The target is ParE, a plasmid stabilization system protein from Bacteroidota. Its site is mostly helical, with a strand alongside, and mixes aromatic and aliphatic side chains with acidic ones. The binder is a nanobody, and every structure and binding effect described here is computed rather than measured.

Target sequence: MRLIWTEDAMNDYHHNIDFLLERWTTRIAQEFIEQVEDILELIAIFPEMYPLSNYKSVRKVVIRKQISLFYKIDGENILLLRFWNNYQNPRKLKF

Starting nanobody: EVQLVESGGGVVQPGGSLRLSCAASGFTFSRYLMYWYRQAAGIERELIASISTDGGAIYVDSVKGRFTISRDNSENTMYLQMNSLRAEDTGLYYCAAMLFSYGIPRLYWGQGTLVTVSS

Residues are numbered sequentially along each chain, not by an antibody scheme. The nanobody's CDR1 loop meets target His14, CDR2 meets Asp18 and Glu22, and the framework reaches Leu21 and Gln30. CDR3 spans the target from Trp5 and Tyr13 to Glu37 and Glu41. Each mutant is made from, and compared with, the best design so far, called the incumbent.

## Mutant 1: Tyrosine at 107

Tyrosine goes in place of Leu107, a CDR3 residue that grazes target Gln30 and Ile33. With this mutation, the binder is predicted to grip the target far less well. No reliable binding pose emerges, perhaps because the ring needs more room than leucine does.

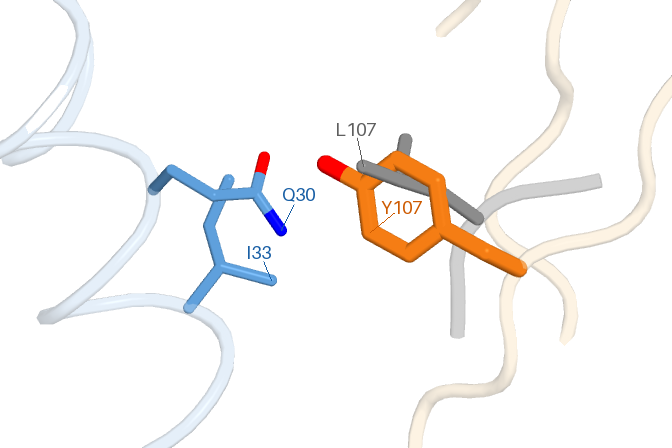
Tyrosine in place of Leu107 near target Gln30 and Ile33, with the old side chain gray, the new one orange and target residues blue. In every panel, a dashed line is a polar contact in that particular model; the discussion ignores those that don't recur across predictions.

## Mutant 2: Glutamate at 107

Glutamate in place of Leu107 brings a charge to the same light contact with target Gln30 and Ile33. The predicted effect on binding is a large impairment. The binder cannot be placed with confidence, and stripping water from a carboxylate beside an isoleucine is a plausible cost. Leucine stays.

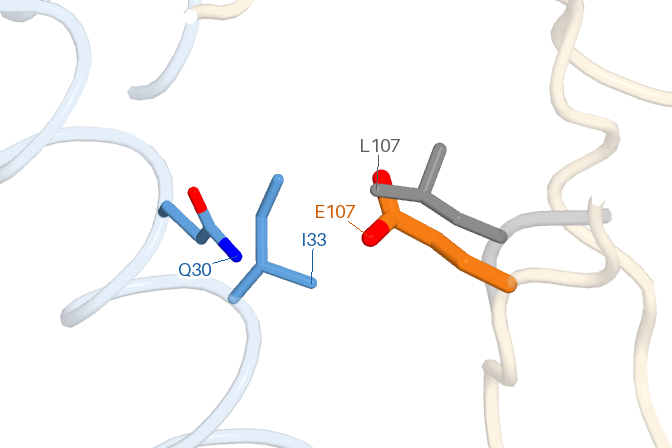
Glutamate in place of Leu107, beside target Gln30 and Ile33.

## Mutant 3: Glycine at 33

This mutant has glycine in place of Leu33, which rests against target His14 from CDR1. Its predicted affinity is classed as compromised. The pose is uncertain, but removing the side chain presumably uncovers the histidine and loosens the backbone.

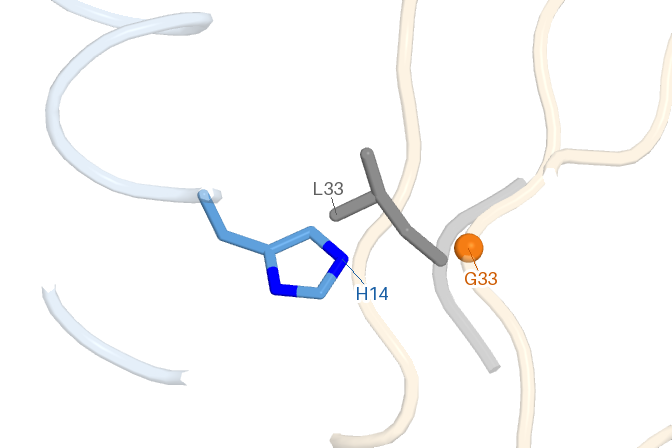
Glycine in place of Leu33, beside target His14.

## Mutant 4: Positions 33 and 104

Phenylalanine in place of Leu33 comes with arginine in place of Ile104. The leucine touches target His14, while the CDR3 isoleucine lies against target Glu37, Leu40 and Glu41. The prediction reads as a probable loss in affinity. No convincing complex forms, although arginine might seem suited to the nearby glutamates, and this mutant alone cannot show which mutation is responsible.

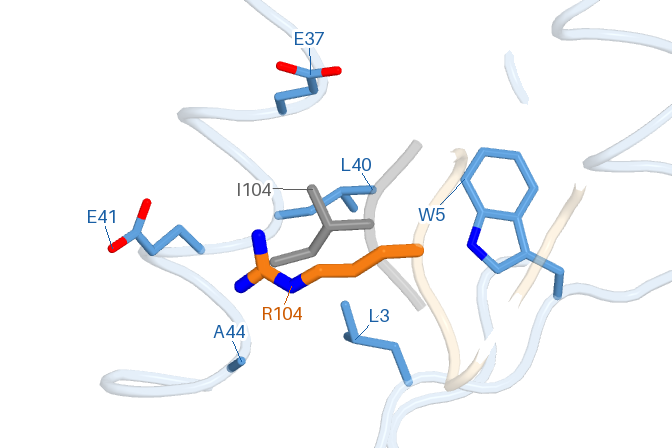
Arginine in place of Ile104, among target Leu3, Trp5, Glu37, Leu40, Glu41 and Ala44.

## Mutant 5: Positions 35 and 102

Phenylalanine stands in place of Tyr35 in CDR1, and glycine in place of Tyr102 in CDR3. The tyrosines only brush target Ile17 and Leu3, respectively. Given these mutations, the mutant is expected to surpass the incumbent in binding, and both are carried forward.

Phe35 skims target Ile33, Gly102 remains marginally in touch with target Leu3, and framework Glu44 gains a salt bridge to target Arg27. The local contacts do not explain the gain, though the new bridge suggests that the binder settles a little differently.

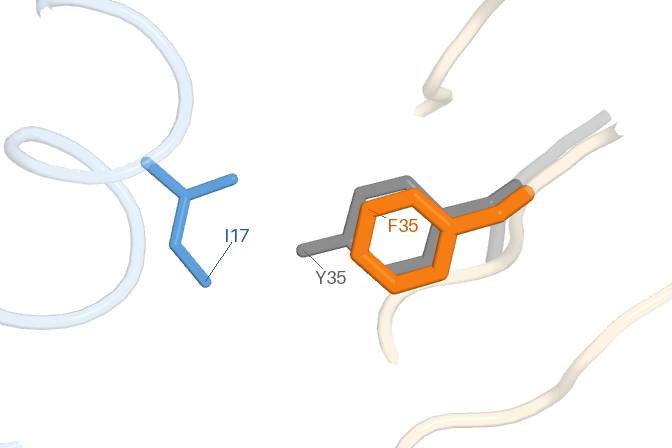
Phenylalanine in place of Tyr35, beside target Ile17.

## Mutant 6: Positions 35, 58 and 105

The mutations are tyrosine in place of Phe35, alanine in place of Ile58 and serine in place of Pro105. Phe35 grazes target Ile33, Ile58 in CDR2 covers target Asp18, Leu21 and Glu22, and Pro105 in CDR3 sits against target Trp5 and Tyr13. Under these changes, predicted affinity moves sharply downward, and no dependable pose remains. Proline stacks well on aromatic rings and stiffens loops, so its loss is a reasonable suspect, though not an isolated one.

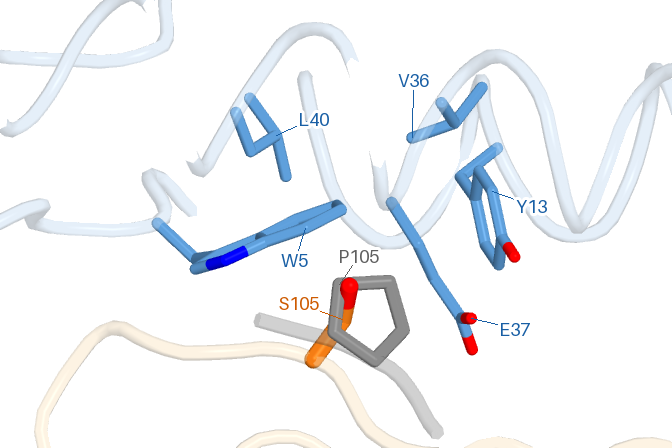
Serine in place of Pro105, among target Trp5, Tyr13, Val36, Glu37 and Leu40.

## Mutant 7: Phenylalanine at 33

Phenylalanine in place of Leu33, the partner of target His14, now appears alone. With it, the binder is predicted to grip the target better and becomes the incumbent. Phe33 keeps the histidine contact, and framework Val60 gains one with target Leu21. A flat ring probably covers the imidazole better than leucine does. This casts suspicion on Arg104 in mutant 4, although the backgrounds differ.

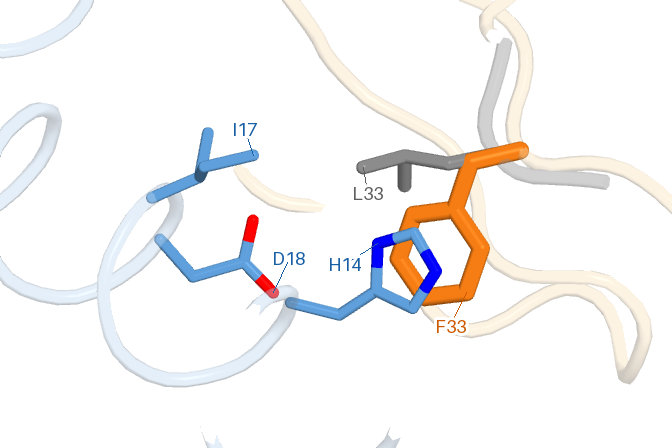
Phenylalanine in place of Leu33, near target His14, Ile17 and Asp18.

## Mutant 8: Tyrosine at 35

Tyrosine returns in place of Phe35, which in the incumbent just reaches target Ile17. The computed effect on binding is a probable improvement, and the mutation is kept. Tyr35 lightly touches target His14 as well as Ile17, so its hydroxyl may suit the polar histidine. By inference, the gain in mutant 5 owes more to Gly102 than to Phe35.

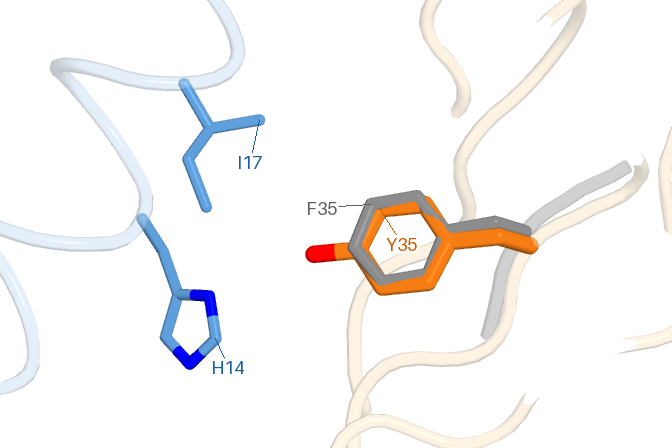
Tyrosine in place of Phe35, beside target His14 and Ile17.

## Mutant 9: Tyrosine at 103

Tyrosine goes in place of Gly103, whose backbone hydrogen-bonds to target Trp5 from CDR3. Predicted affinity is classed as severely compromised, with no trustworthy pose. Having no side chain probably lets glycine bend the loop and approach the target's strand in a way tyrosine cannot.

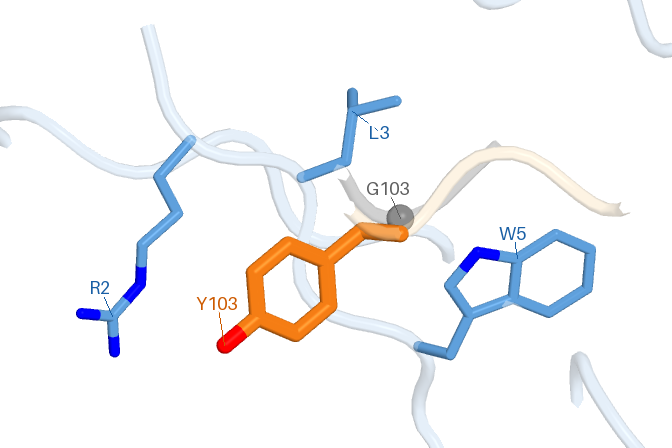
Tyrosine in place of Gly103, near target Arg2, Leu3 and Trp5.

## Mutant 10: Lysine at 106

Lysine stands in place of Arg106, a CDR3 residue that lies along target Glu37 and forms salt bridges with Glu37 and Glu41. The prediction reads as probably no real difference in affinity, and arginine is retained. Lys106 still rests on the target's Glu37 but makes neither bridge. A long, positive side chain may therefore suffice without exact pairing.

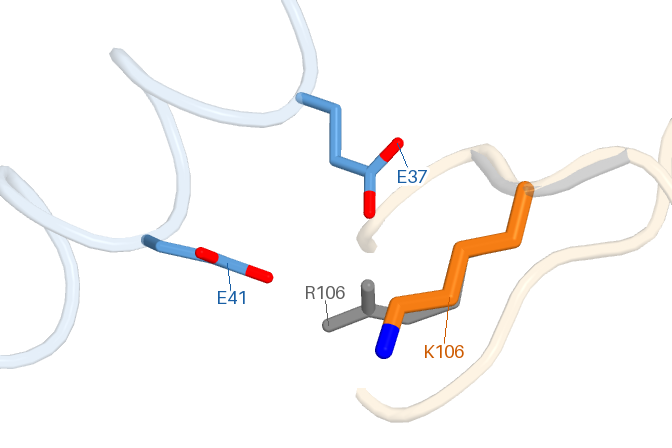
Lysine in place of Arg106, beside target Glu37 and Glu41.

## Mutant 11: Phenylalanine at 105

This mutant carries phenylalanine in place of Pro105, which now nestles among target Trp5, Tyr13 and Leu40. Given this mutation, it is expected to fall far short of the incumbent in binding. Its placement is unresolved. Hydrophobicity alone seems insufficient here, and proline's compact shape or backbone constraint probably matters.

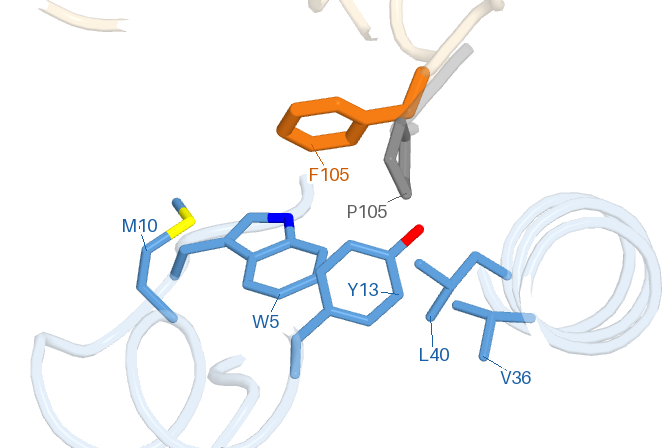
Phenylalanine in place of Pro105, overlaid on the earlier design's pose with target Trp5, Met10, Tyr13, Val36 and Leu40.

## Mutant 12: Tyrosine at 104

Tyrosine goes in place of Ile104, which contacts target Leu3, Glu37, Leu40 and Glu41. Under this mutation, modelled affinity moves steeply downward.

Tyr104 keeps all those partners but Glu37. Binder Arg106 loses its packing against target Glu37 and its bridge to Glu41, and binder Tyr37 no longer packs against target Gln30. Elsewhere, binder Tyr35 gains a hydrogen bond to target His14, while binder Met98 and Phe100 reach target His14 and Tyr13, respectively. The bulky ring seems to shift the interface at a cost these additions cannot repay.

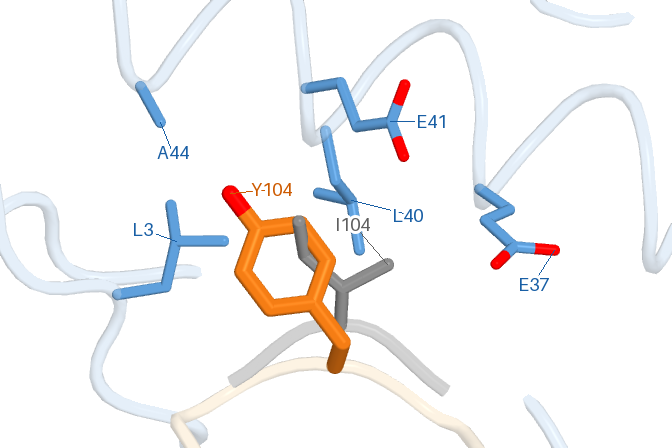
Tyrosine in place of Ile104, among target Leu3, Glu37, Leu40, Glu41 and Ala44.

## Mutant 13: Asparagine at 106

Asparagine in place of Arg106 alters the partner of target Glu37 and Glu41. With it, the binder is predicted to grip the target much more weakly.

Asn106 makes no lasting contact, and binder Tyr37 and Ile104 lose their packing against target Gln30 and Leu3. The gains at target His14 and Tyr13 seen in mutant 12 recur. Since lysine is tolerated, the likely deficit is reach, positive charge or both.

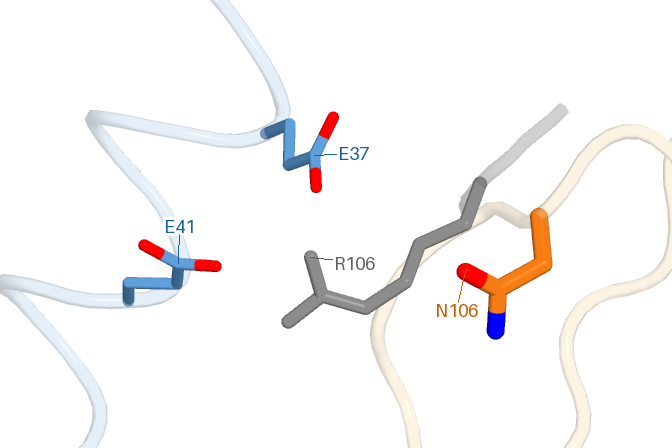
Asparagine in place of Arg106, beside target Glu37 and Glu41.

## Mutant 14: Glycine at 98, tryptophan at 105

Glycine in place of Met98 accompanies tryptophan in place of Pro105. The CDR3 methionine lies against target Tyr13 and Ile33, and the proline against target Trp5, Tyr13 and Leu40. The predicted effect on binding is a severe impairment, with no well-defined complex. One mutation may leave a hollow beside the target's Tyr13 while the other crowds it, but their effects cannot be separated.

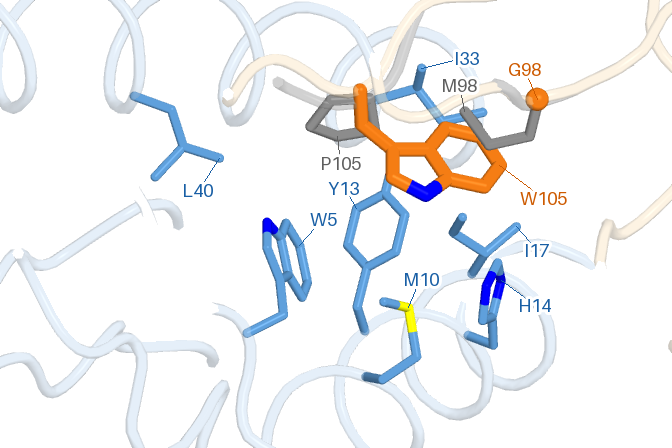
Tryptophan in place of Pro105 and glycine in place of Met98, overlaid on the earlier design's pose with target residues including Trp5, Tyr13, Ile33 and Leu40.

## Mutant 15: Threonine at 35

Threonine stands in place of Tyr35, which has only glancing contact with target His14 and Ile17. Expected affinity is classed as heavily compromised, and the binder finds no settled position. Such light contacts do not explain so large a loss. The ring may fill space or support neighboring binder residues in a way threonine cannot.

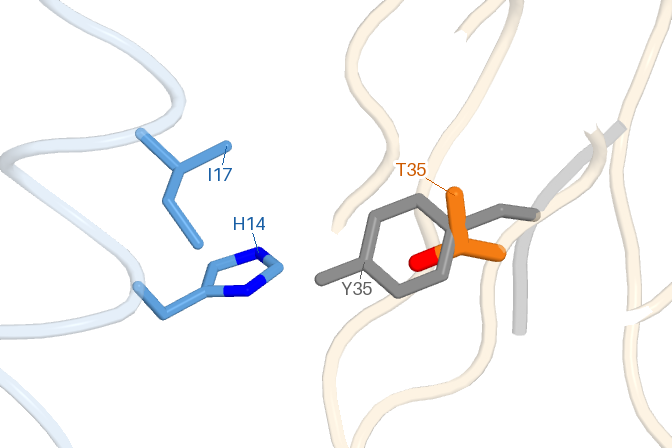
Threonine in place of Tyr35, beside target His14 and Ile17.

## Mutant 16: Positions 33, 58 and 101

This mutant has tryptophan in place of Phe33, alanine in place of Ile58 and valine in place of Ser101. Phe33 touches target His14, Ile58 covers target Asp18, Leu21 and Glu22, and Ser101 in CDR3 has no consistent partner. Given these mutations, the mutant is expected to surpass the incumbent in binding, and all three are kept.

Trp33 spreads over target His14, His15 and Asp18. Ala58 retains target Asp18 and Glu22 but gives up Leu21, and Val101 finds no regular contact. Binder Tyr35 gains a hydrogen bond to target His14, which binder Met98 also reaches, while binder Ile104 loses target Leu40. The broader indole is an attractive explanation, but no single mutation can claim the gain.

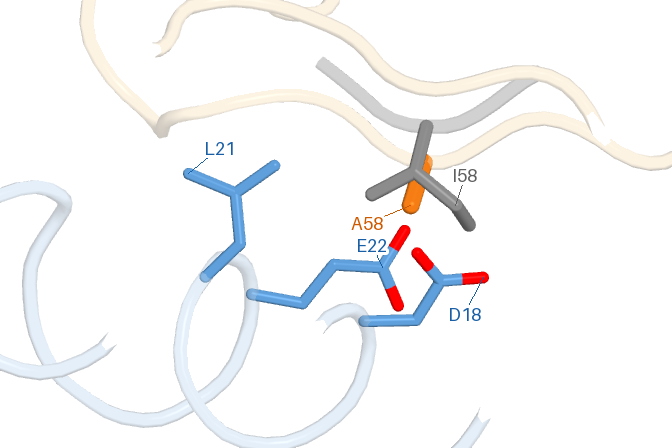
Alanine in place of Ile58, near target Asp18, Leu21 and Glu22.

## Mutant 17: Lysine at 98, asparagine at 105

Lysine goes in place of Met98, now touching target Tyr13, His14 and Ile33, and asparagine in place of Pro105, which touches target Trp5 and Tyr13. Under this pair, computed affinity moves far downward, leaving no credible pose. Both put polar groups against a largely hydrophobic surface, and either could account for the loss.

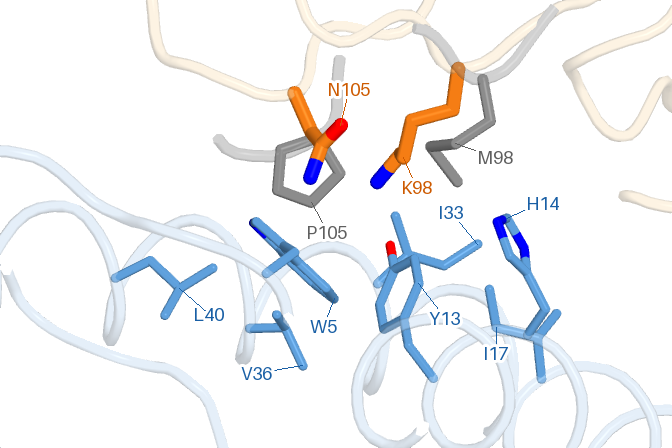
Lysine in place of Met98 and asparagine in place of Pro105, overlaid on the earlier design's pose with target residues including Trp5, Tyr13, His14 and Ile33.

## The design and its site

Mutant 16 is the best of the series and is predicted to bind far better than the starting nanobody. It carries tryptophan in place of Leu33, alanine in place of Ile58, valine in place of Ser101 and glycine in place of Tyr102.

Final sequence: EVQLVESGGGVVQPGGSLRLSCAASGFTFSRYWMYWYRQAAGIERELIASISTDGGAAYVDSVKGRFTISRDNSENTMYLQMNSLRAEDTGLYYCAAMLFVGGIPRLYWGQGTLVTVSS

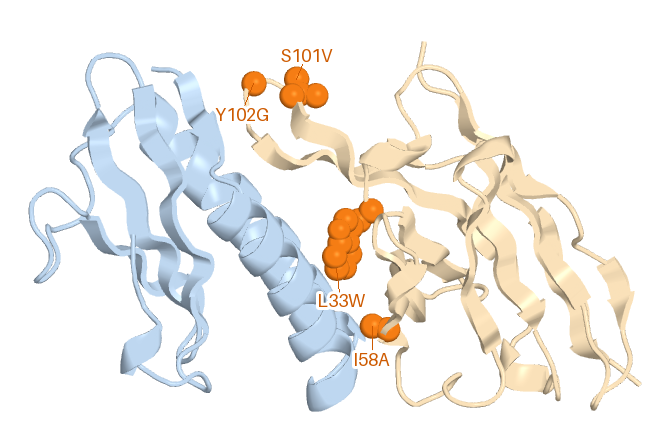
The whole final complex, with the target pale blue, the binder pale orange and side chains that differ from the start as orange spheres.

In this confidently modelled interface, several unmutated residues support the loops. Binder Tyr37 and Ser50 hydrogen-bond to target Gln30 and Asp18, binder Glu44 and Lys64 pair with target Arg27 and Glu22, and binder Leu47 and Val60 cover target Leu21.

The predictions favor a closely fitted CDR3, with glycine at 103 for the backbone bond to target Trp5, isoleucine at 104 along the helix, and proline at 105 against target Trp5 and Tyr13. They favor a long, positive side chain at 106 facing the target's glutamates, and leucine at 107. Binder Met98 and Phe100 supply hydrophobic packing, though neither is varied alone. Around target His14, they favor aromatic residues: phenylalanine or tryptophan at binder position 33, and tyrosine at 35. Small residues are accommodated at 58 and 102, at least in combination with other mutations.

They disfavor aromatic bulk at binder positions 103, 104, 105 and 107, glutamate at 107, a short neutral residue at 106, and small side chains at 33 or 35. On this target, rings are predicted to help beside His14, whereas the binder's stretch from 103 to 107 fares best with the shapes it already has.